Side-chain changes in a minibinder against an acyl carrier protein

The target is an acyl carrier protein from Paenibacillus cellulosilyticus: MRLDQRYKQVLDKYVKVSKVEITGSESFQDLGIDSMSSINLLVELEELLGVEVAPELLTEDTFSSVGKLWDVFAGLLQQRSLNV

The starting design is a 93-residue minibinder: MSEEEERRRIREKHEKIIEYLFTLLENILLARIKDEEDYEEAKRRLEEEVDELVDFIRENAPPPDLDDLFEWIEKAAEKFRERLEEKLRRVAQ

The predicted pose of the binder on its target:
Amino acid sequence: MRLDQRYKQVLDKYVKVSKVEITGSESFQDLGIDSMSSINLLVELEELLGVEVAPELLTEDTFSSVGKLWDVFAGLLQQRSLNV
Amino acid sequence: MSEEEERRRIREKHEKIIEYLFTLLENILLARIKDEEDYEEAKRRLEEEVDELVDFIRENAPPPDLDDLFEWIEKAAEKFRERLEEKLRRVAQ
Repeated sequence: MRLDQRYKQVLDKYVKVSKVEITGSESFQDLGIDSMSSINLLVELEELLGVEVAPELLTEDTFSSVGKLWDVFAGLLQQRSLNV
Repeated sequence: MSEEEERRRIREKHEKIIEYLFTLLENILLARIKDEEDYEEAKRRLEEEVDELVDFIRENAPPPDLDDLFEWIEKAAEKFRERLEEKLRRVAQ
């Protein structure tokens, strides 16, 4: 399982632990990323990808793992593609 | 980009983080209050998250009008506390 390269680039700025490969199953806590940093990461990713996360998607489940957060963004990118 | 434009961008980013935090808290804490135990936990969690938010803002690139931003956070937290209390009253009905 490989992370999107844009996501990996942003995520690497916040990771506080030495880890060879991030698979997506990690919690943000496992990576040393606290709650405020994870929100800041989300905002940075929105700016990079040109999408905005809807309020109902700002949930505990969305922040439960690195992969879950990406699933939200992947869905937004797919939705934007269909609306063109 | 002028220095004023950059300071405004920094302020806007912090405002968005504040809004996202309270939206997250609404979806986790406010929506899930079923009894007094949930309410007391939500109050504790709110104060913890507000303290962490303040620390985060202080530790990251200084935004313009910092005192106004902290006042905004305090007002948002007070409104959220009122909503927590109202929610408890409604479910305890």

The site on the target runs from Asp34 to Phe63. Its helices present hydrophobic Met36, Ile39, Leu42, Val43 and Phe63 among polar residues such as Asn40, Glu46 and Glu60, while loops supply Leu58 and Thr59. The binder's first helix lies along this surface, and its second meets target Ser35, Met36 and Asn40.

All structures and changes in binding described here are computed, and none is measured in the laboratory. Each variant is made from the current lead, the best design so far, and its changes are kept only if it takes over that place.

1. Following lysine 13 to tryptophan, lysine 16 to arginine and threonine 23 to isoleucine, predicted binding is greatly reduced. In the lead, Lys13 hydrogen-bonds to target Asn40, Lys16 forms a salt bridge with target Glu46, and Thr23 rests on target Pro55 and Leu58. The variant has no reliable pose, so contacts cannot explain the loss.

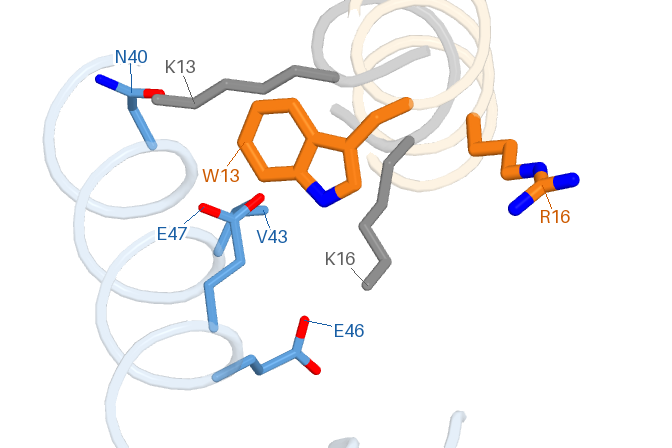
Lysine 16 to arginine and lysine 13 to tryptophan, overlaid on the earlier pose near target Asn40, Val43, Glu46 and Glu47, with old side chains gray, new ones orange and target residues blue. Dashes in these pictures mark polar contacts in a single prediction; only those that persist from model to model count as bonds in the text.

2. The binder bearing lysine 13 to tyrosine, isoleucine 17 to lysine and glutamate 52 to methionine is predicted to engage the target far less tightly than the current lead. Tyr13 keeps the contact with target Val43, but the hydrogen bond to target Asn40 passes to Lys17. Met52 gives up the bond to target Ser35. Placing a charge against hydrophobic target Met36 and Ile39, as Lys17 does, is plausibly costly.

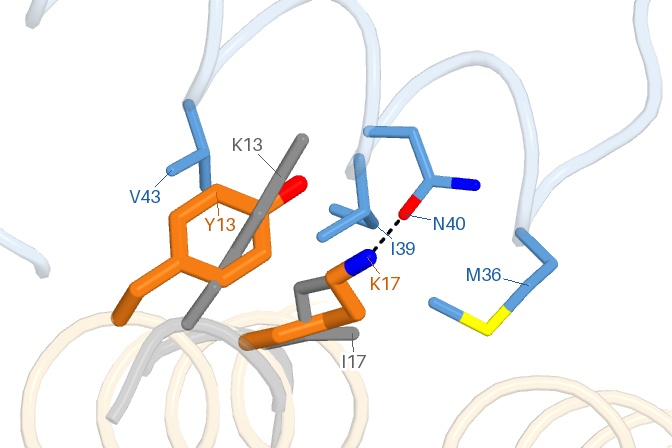
Isoleucine 17 to lysine and lysine 13 to tyrosine beside target Met36, Ile39, Asn40 and Val43.

3. For tyrosine 20 to leucine, arginine 32 to threonine and glutamate 49 to leucine, the computed result is weaker binding. Tyr20 lies against target Leu42, Val43 and Leu58 and hydrogen-bonds to target Glu46, whereas the shorter leucine, lacking a hydroxyl, only grazes them. The salt bridge from Arg32 to target Glu60 and the bond from Glu49 to target Ser35 also go, and any of these losses could contribute.

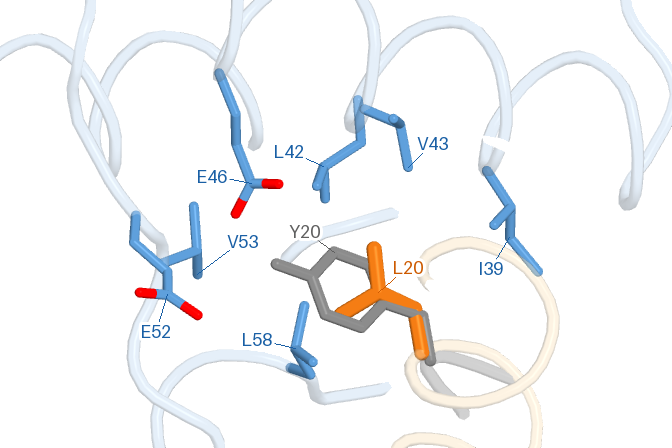
Tyrosine 20 to leucine among target Ile39, Leu42, Val43, Glu46 and Leu58.

4. Against the current lead, asparagine 27 to valine, isoleucine 28 to tyrosine and phenylalanine 56 to asparagine give much weaker predicted binding. Valine cannot reproduce the hydrogen bonds from Asn27 to the backbone of target Pro55 and Leu58. Tyr28 trades target Glu60 for Phe63, and Asn56 keeps target Met36 but loses Asn40. Binder Glu52 also approaches target Asp34, a probable repulsion.

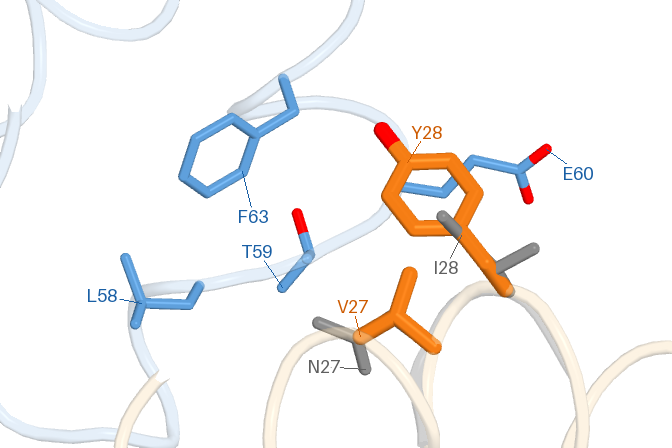
Asparagine 27 to valine and isoleucine 28 to tyrosine near target Leu58, Thr59, Glu60 and Phe63, with the old binder overlaid on the new pose.

5. In terms of predicted binding, asparagine 27 to alanine, leucine 53 to asparagine and phenylalanine 56 to isoleucine are a large step backward. Ala27 makes no hydrogen bond to the target backbone, Asn53 loses leucine's contact with target Met36, and Ile56 no longer reaches target Asn40. A polar residue at 53 may suit the neighbouring methionine poorly.

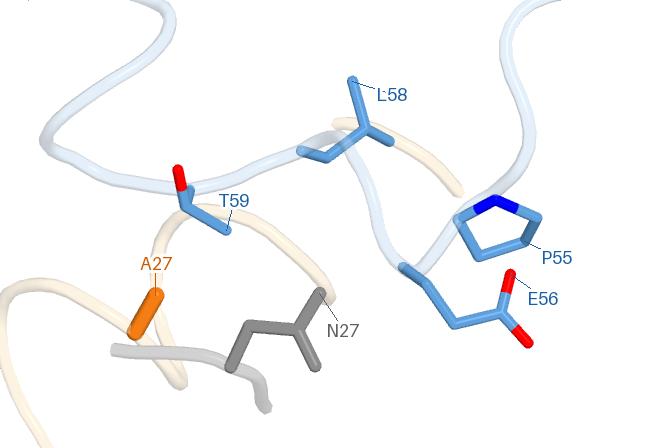
Asparagine 27 to alanine beside target Pro55, Leu58 and Thr59.

6. With leucine 21 to methionine, asparagine 27 to tyrosine and glutamate 52 to glutamine, the binder is expected to bind less avidly. Met21 keeps target Met36 but loses Ile39, and Gln52 drops the bond to target Ser35. Tyr27 still hydrogen-bonds to the backbone of target Leu58, though not Pro55, which may help explain why this loss is milder than in variants 4 and 5.

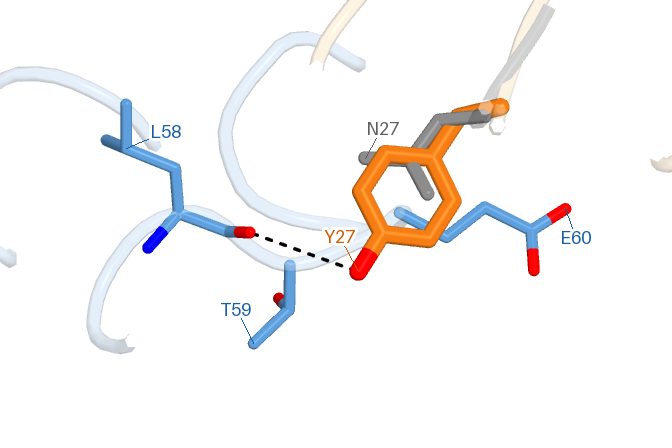
Asparagine 27 to tyrosine near target Leu58, Thr59 and Glu60, with the old binder overlaid on the new pose.

7. Following arginine 32 to lysine, glutamate 52 to isoleucine and leucine 53 to alanine, predicted binding is enhanced, and this variant becomes the current lead. Lys32 preserves the salt bridge to target Glu60. Ile52 exchanges the bond to target Ser35 for contact with Met36, which Ala53 still touches. Binder Ile17 now also reaches target Met36, and Leu24 reaches target Ile39. Closer hydrophobic packing is a reasonable explanation, although no single change can be credited, and methionine at 52 did not make this contact in variant 2.

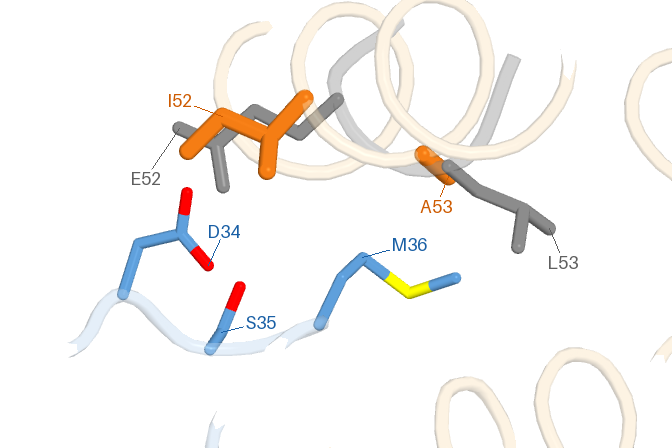
Glutamate 52 to isoleucine and leucine 53 to alanine beside target Asp34, Ser35 and Met36.

8. The binder bearing lysine 16 to glutamate, leucine 21 to lysine and leucine 24 to lysine is predicted to engage the target far less tightly. Its placement is uncertain, but the lead suggests reasons. Glutamate would face target Glu46 and Glu52, the salt-bridge partners of Lys16, and the new lysines would bring charge to hydrophobic target Met36, Ile39 and Phe63.

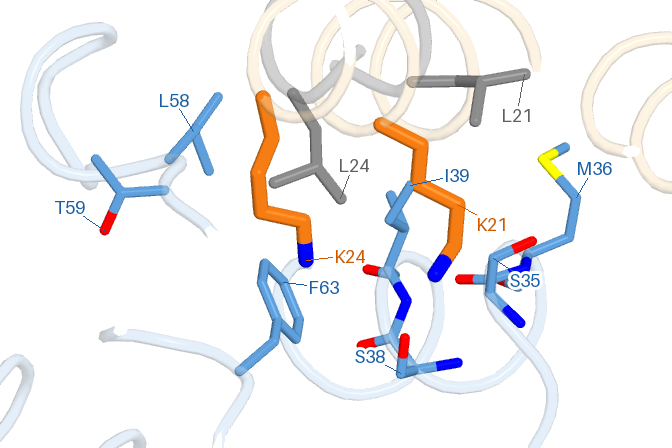
Leucine 24 to lysine and leucine 21 to lysine, overlaid on the earlier pose near target Met36, Ile39, Thr59 and Phe63.

9. For lysine 16 to isoleucine, isoleucine 28 to asparagine and lysine 32 to alanine, computed binding is much weaker. No dependable complex emerges. Neutral residues at 16 and 32 cannot pair with target Glu46, Glu52 and Glu60, which probably matters on so acidic a surface. The isoleucine that lay against target Glu60 is also gone.

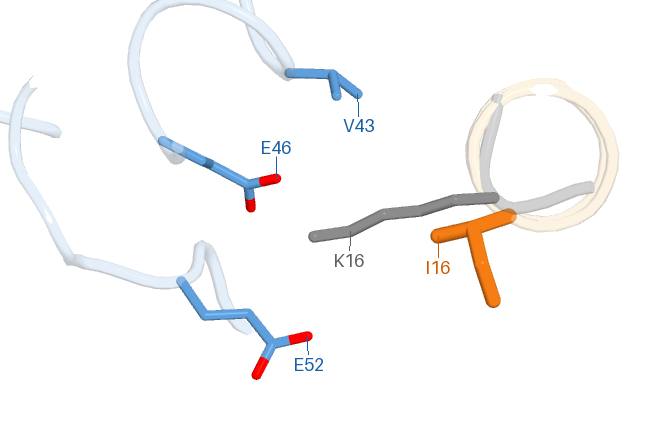
Lysine 16 to isoleucine, overlaid on the earlier pose near target Val43, Glu46 and Glu52.

10. Compared with the current lead, lysine 13 to tyrosine, tyrosine 20 to valine and asparagine 27 to methionine give far weaker predicted binding, with no trustworthy pose. The lead's Lys13 touches only target Val43, so the other changes have more to lose. Valine is probably too short to span target Ile39, Leu42 and Leu58, and neither it nor methionine can donate the hydrogen bonds to target Glu46 and the Leu58 backbone.

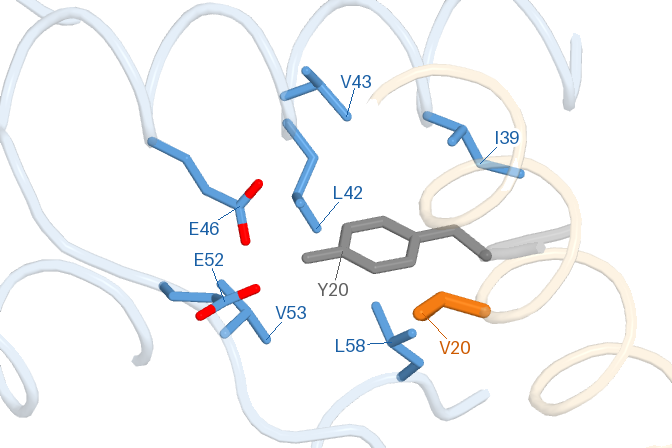
Tyrosine 20 to valine, overlaid on the earlier pose among target Ile39, Leu42, Val43, Glu46 and Leu58.

11. In terms of predicted binding, arginine 9 to tyrosine, leucine 21 to methionine and asparagine 27 to leucine are a major setback. The binder's position is unresolved. Arg9 only brushes target Glu47 in the lead, while Leu21 sits on target Met36 and Ile39. Leucine at 27 approximates asparagine's shape but lacks its amide, so loss of the bond to the target backbone is again a suspect.

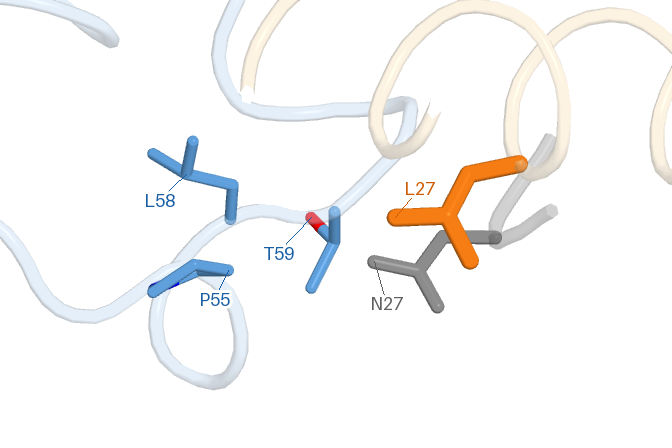
Asparagine 27 to leucine beside target Pro55, Leu58 and Thr59.

12. With lysine 32 to arginine, alanine 53 to lysine and phenylalanine 56 to tyrosine, the binder is expected to bind far less avidly. Arg32 retains the salt bridge to target Glu60. Lys53 touches target Met36, but Tyr56 loses that residue and keeps only target Asn40. Binder Ile17 parts from target Met36 and Ile39, and Tyr20 from Ile39, suggesting that added bulk and polarity loosen the hydrophobic centre.

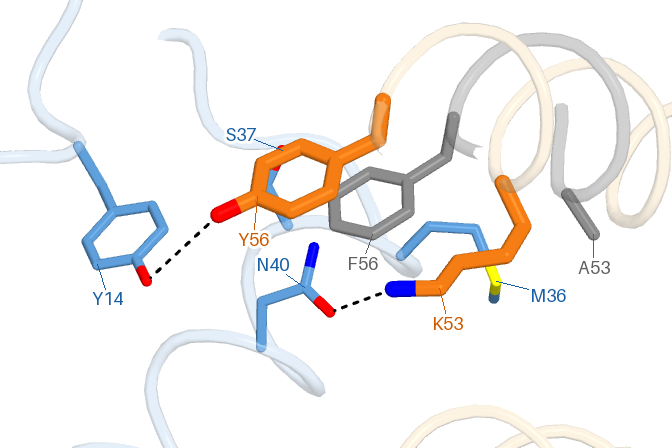
Phenylalanine 56 to tyrosine and alanine 53 to lysine near target Met36, Ser37 and Asn40.

13. Following lysine 16 to isoleucine, asparagine 27 to alanine and isoleucine 28 to methionine, predicted binding is sharply reduced. No credible arrangement is found, leaving the effect of Met28 near target Glu60 unknown. The other changes remove the groups that bond to target Glu46, Glu52 and the Leu58 backbone, perhaps loosening the first helix at separate points.

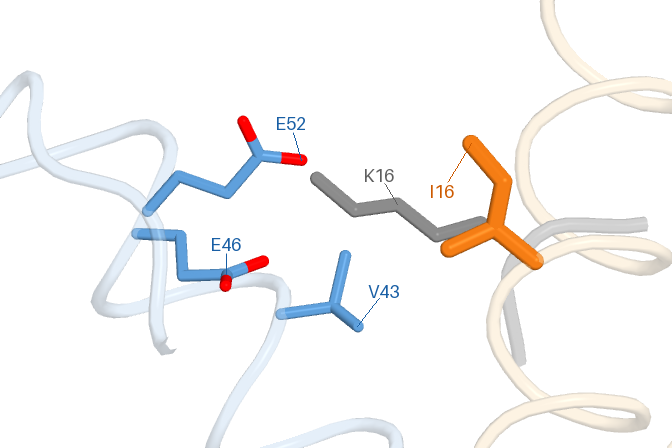
Lysine 16 to isoleucine, overlaid on the earlier pose beside target Val43, Glu46 and Glu52.

14. The binder bearing lysine 16 to asparagine, glutamate 49 to histidine and phenylalanine 56 to valine is predicted to engage the target much less tightly. Without a settled pose, the reasons are inferred. Asn16 lacks the charge for target Glu46, His49 may not reproduce the bond to target Ser35, and Val56 offers little to replace a ring covering target Met36 and Asn40.

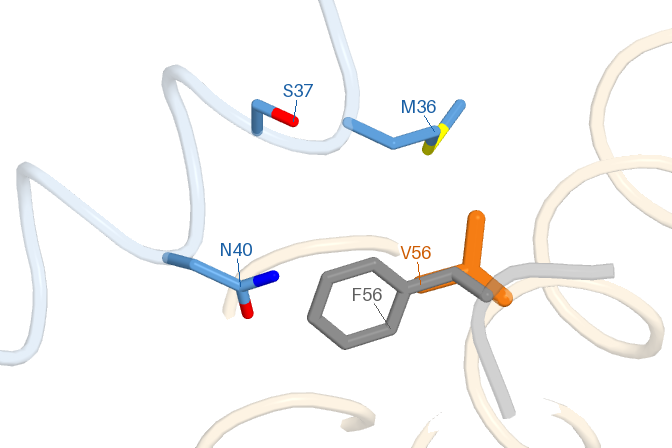
Phenylalanine 56 to valine near target Met36, Ser37 and Asn40.

15. For isoleucine 28 to tyrosine, alanine 53 to tryptophan and phenylalanine 56 to leucine, the computation gives far weaker binding. None of the new residues keeps steady contact with the target, where their predecessors met Glu60, Met36 and Asn40. Binder Ile17 also loses target Met36 and Asn40, and Glu49 loses target Ser35. Tryptophan may be too large here, pushing the second helix away.

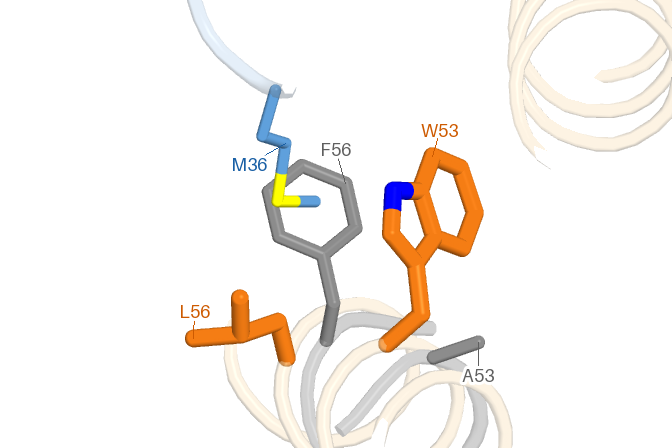
Phenylalanine 56 to leucine and alanine 53 to tryptophan near target Met36, with the old binder overlaid on the new pose.

16. Against the current lead, lysine 13 to tryptophan, isoleucine 17 to valine and threonine 23 to isoleucine give stronger predicted binding, and all are carried forward in the new lead. Where Lys13 touched only target Val43, Trp13 extends over Val43, Glu44 and Glu47 and hydrogen-bonds to Asn40. Val17 relinquishes target Asn40 but keeps Met36, Ile39 and Val43, while Ile23 offers a nonpolar surface to target Pro55 and Leu58. Trp13 and Ile23 also appeared in variant 1, so their value evidently depends on context. The smaller Val17 may make room for the indole, but Lys16 and the changes from variant 7 also distinguish this design.

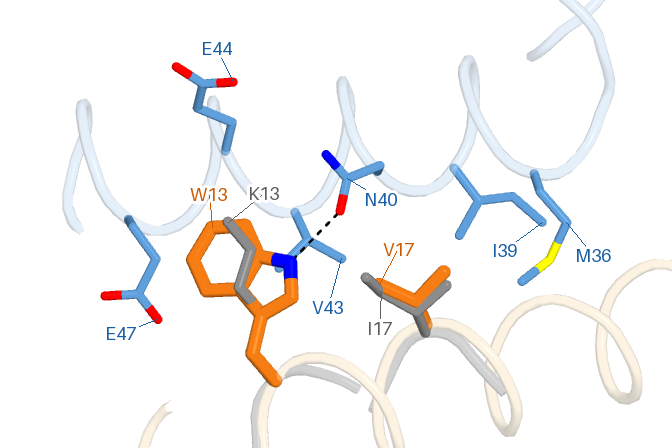
Isoleucine 17 to valine and lysine 13 to tryptophan among target Met36, Ile39, Asn40, Val43, Glu44 and Glu47.

17. In terms of predicted binding, lysine 16 to arginine, leucine 21 to isoleucine and valine 54 to isoleucine are a step backward. Arg16 adds a salt bridge with target Glu47 to that with Glu46, but loses contact with target Val43. Ile21 still meets target Met36 and Ile39, and position 54 makes no lasting contact with either side chain. An extra salt bridge thus does not guarantee a predicted gain.

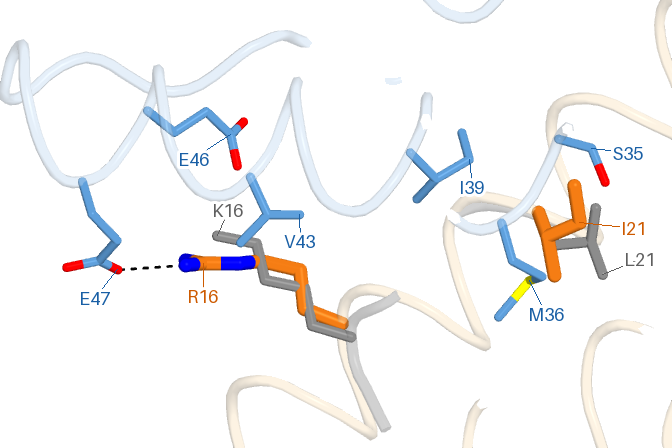
Lysine 16 to arginine and leucine 21 to isoleucine near target Met36, Ile39, Val43, Glu46 and Glu47.

18. With arginine 8 to lysine, lysine 16 to arginine and leucine 21 to isoleucine, the binder is expected to bind less avidly. Position 8 stays clear of the target. Arg16 now keeps target Val43 while bridging to Glu46 and Glu47, and Ile21 retains its partners, so the contacts do not explain the decline. The changes shared with variant 17 are the likely cause, though they cannot be separated.

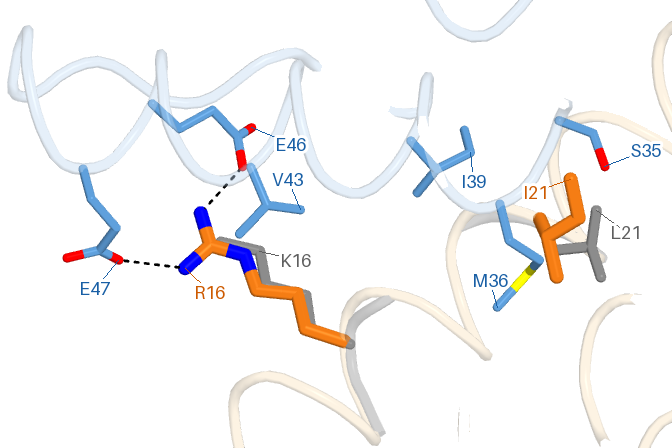
Lysine 16 to arginine and leucine 21 to isoleucine beside target Ser35, Met36, Ile39, Val43, Glu46 and Glu47.

19. Following lysine 16 to isoleucine, valine 17 to leucine and phenylalanine 56 to valine, predicted binding is greatly reduced, and the binder cannot be placed with confidence. The charge facing target Glu46 and the ring on target Met36 and Asn40 are both removed. The larger Leu17 might also crowd binder Trp13.

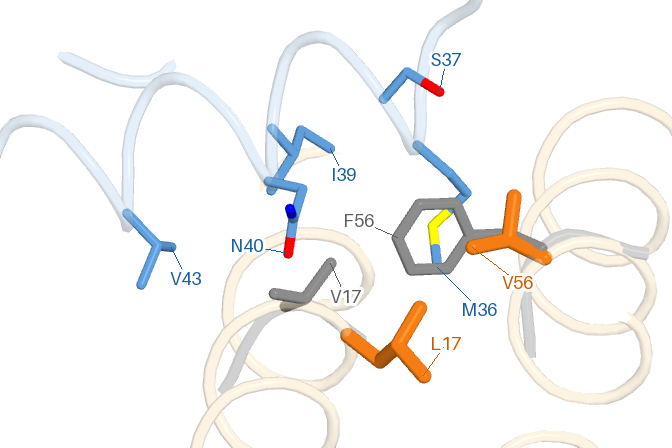
Valine 17 to leucine and phenylalanine 56 to valine, overlaid on the earlier pose near target Met36, Ile39, Asn40 and Val43.

The best design is variant 16, which includes the changes from variant 7, has a confidently modelled interface and is predicted to bind far better than the start: MSEEEERRRIREWHEKVIEYLFILLENILLAKIKDEEDYEEAKRRLEEEVDIAVDFIRENAPPPDLDDLFEWIEKAAEKFRERLEEKLRRVAQ

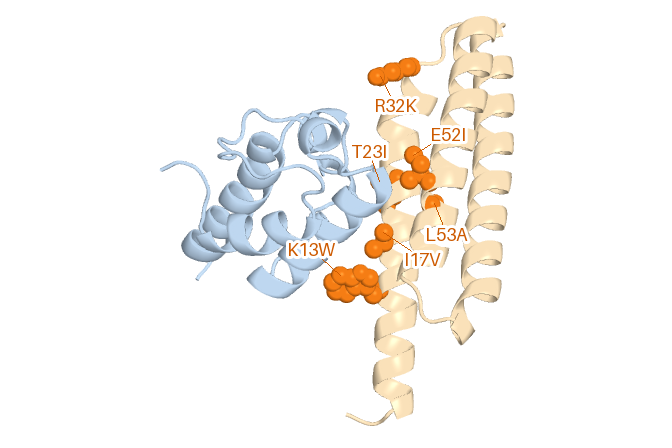
The whole final complex, with the target pale blue, the binder pale orange and side chains that differ from the start as orange spheres.

The predictions favor a hydrophobic centre bordered by polar anchors, although changes made in groups leave each position's share uncertain. On the binder's first helix, Val17, Leu21, Ile23 and Leu24 cover target Met36, Ile39, Val43, Pro55, Leu58 and Phe63. Tyr20 supplies both a broad ring and a hydrogen bond to target Glu46, and Trp13, in the company of Val17, spans target Asn40 to Glu47. Lysine at 16 faces target Glu46, a positive charge at 32 and isoleucine at 28 meet target Glu60, and Asn27 bonds to the target Leu58 backbone. On the second helix, the favored combination is Ile52, a small Ala53 and Phe56 around target Met36, with Glu49 bonded to target Ser35.

The predictions argue against charge at binder positions 17, 21 and 24, smaller residues at 20, and polar or very bulky ones at 53. Every variant that replaces Lys16, Asn27 or Phe56 is predicted to bind more weakly than its lead, even when the substitute is as similar as arginine for lysine or tyrosine for phenylalanine.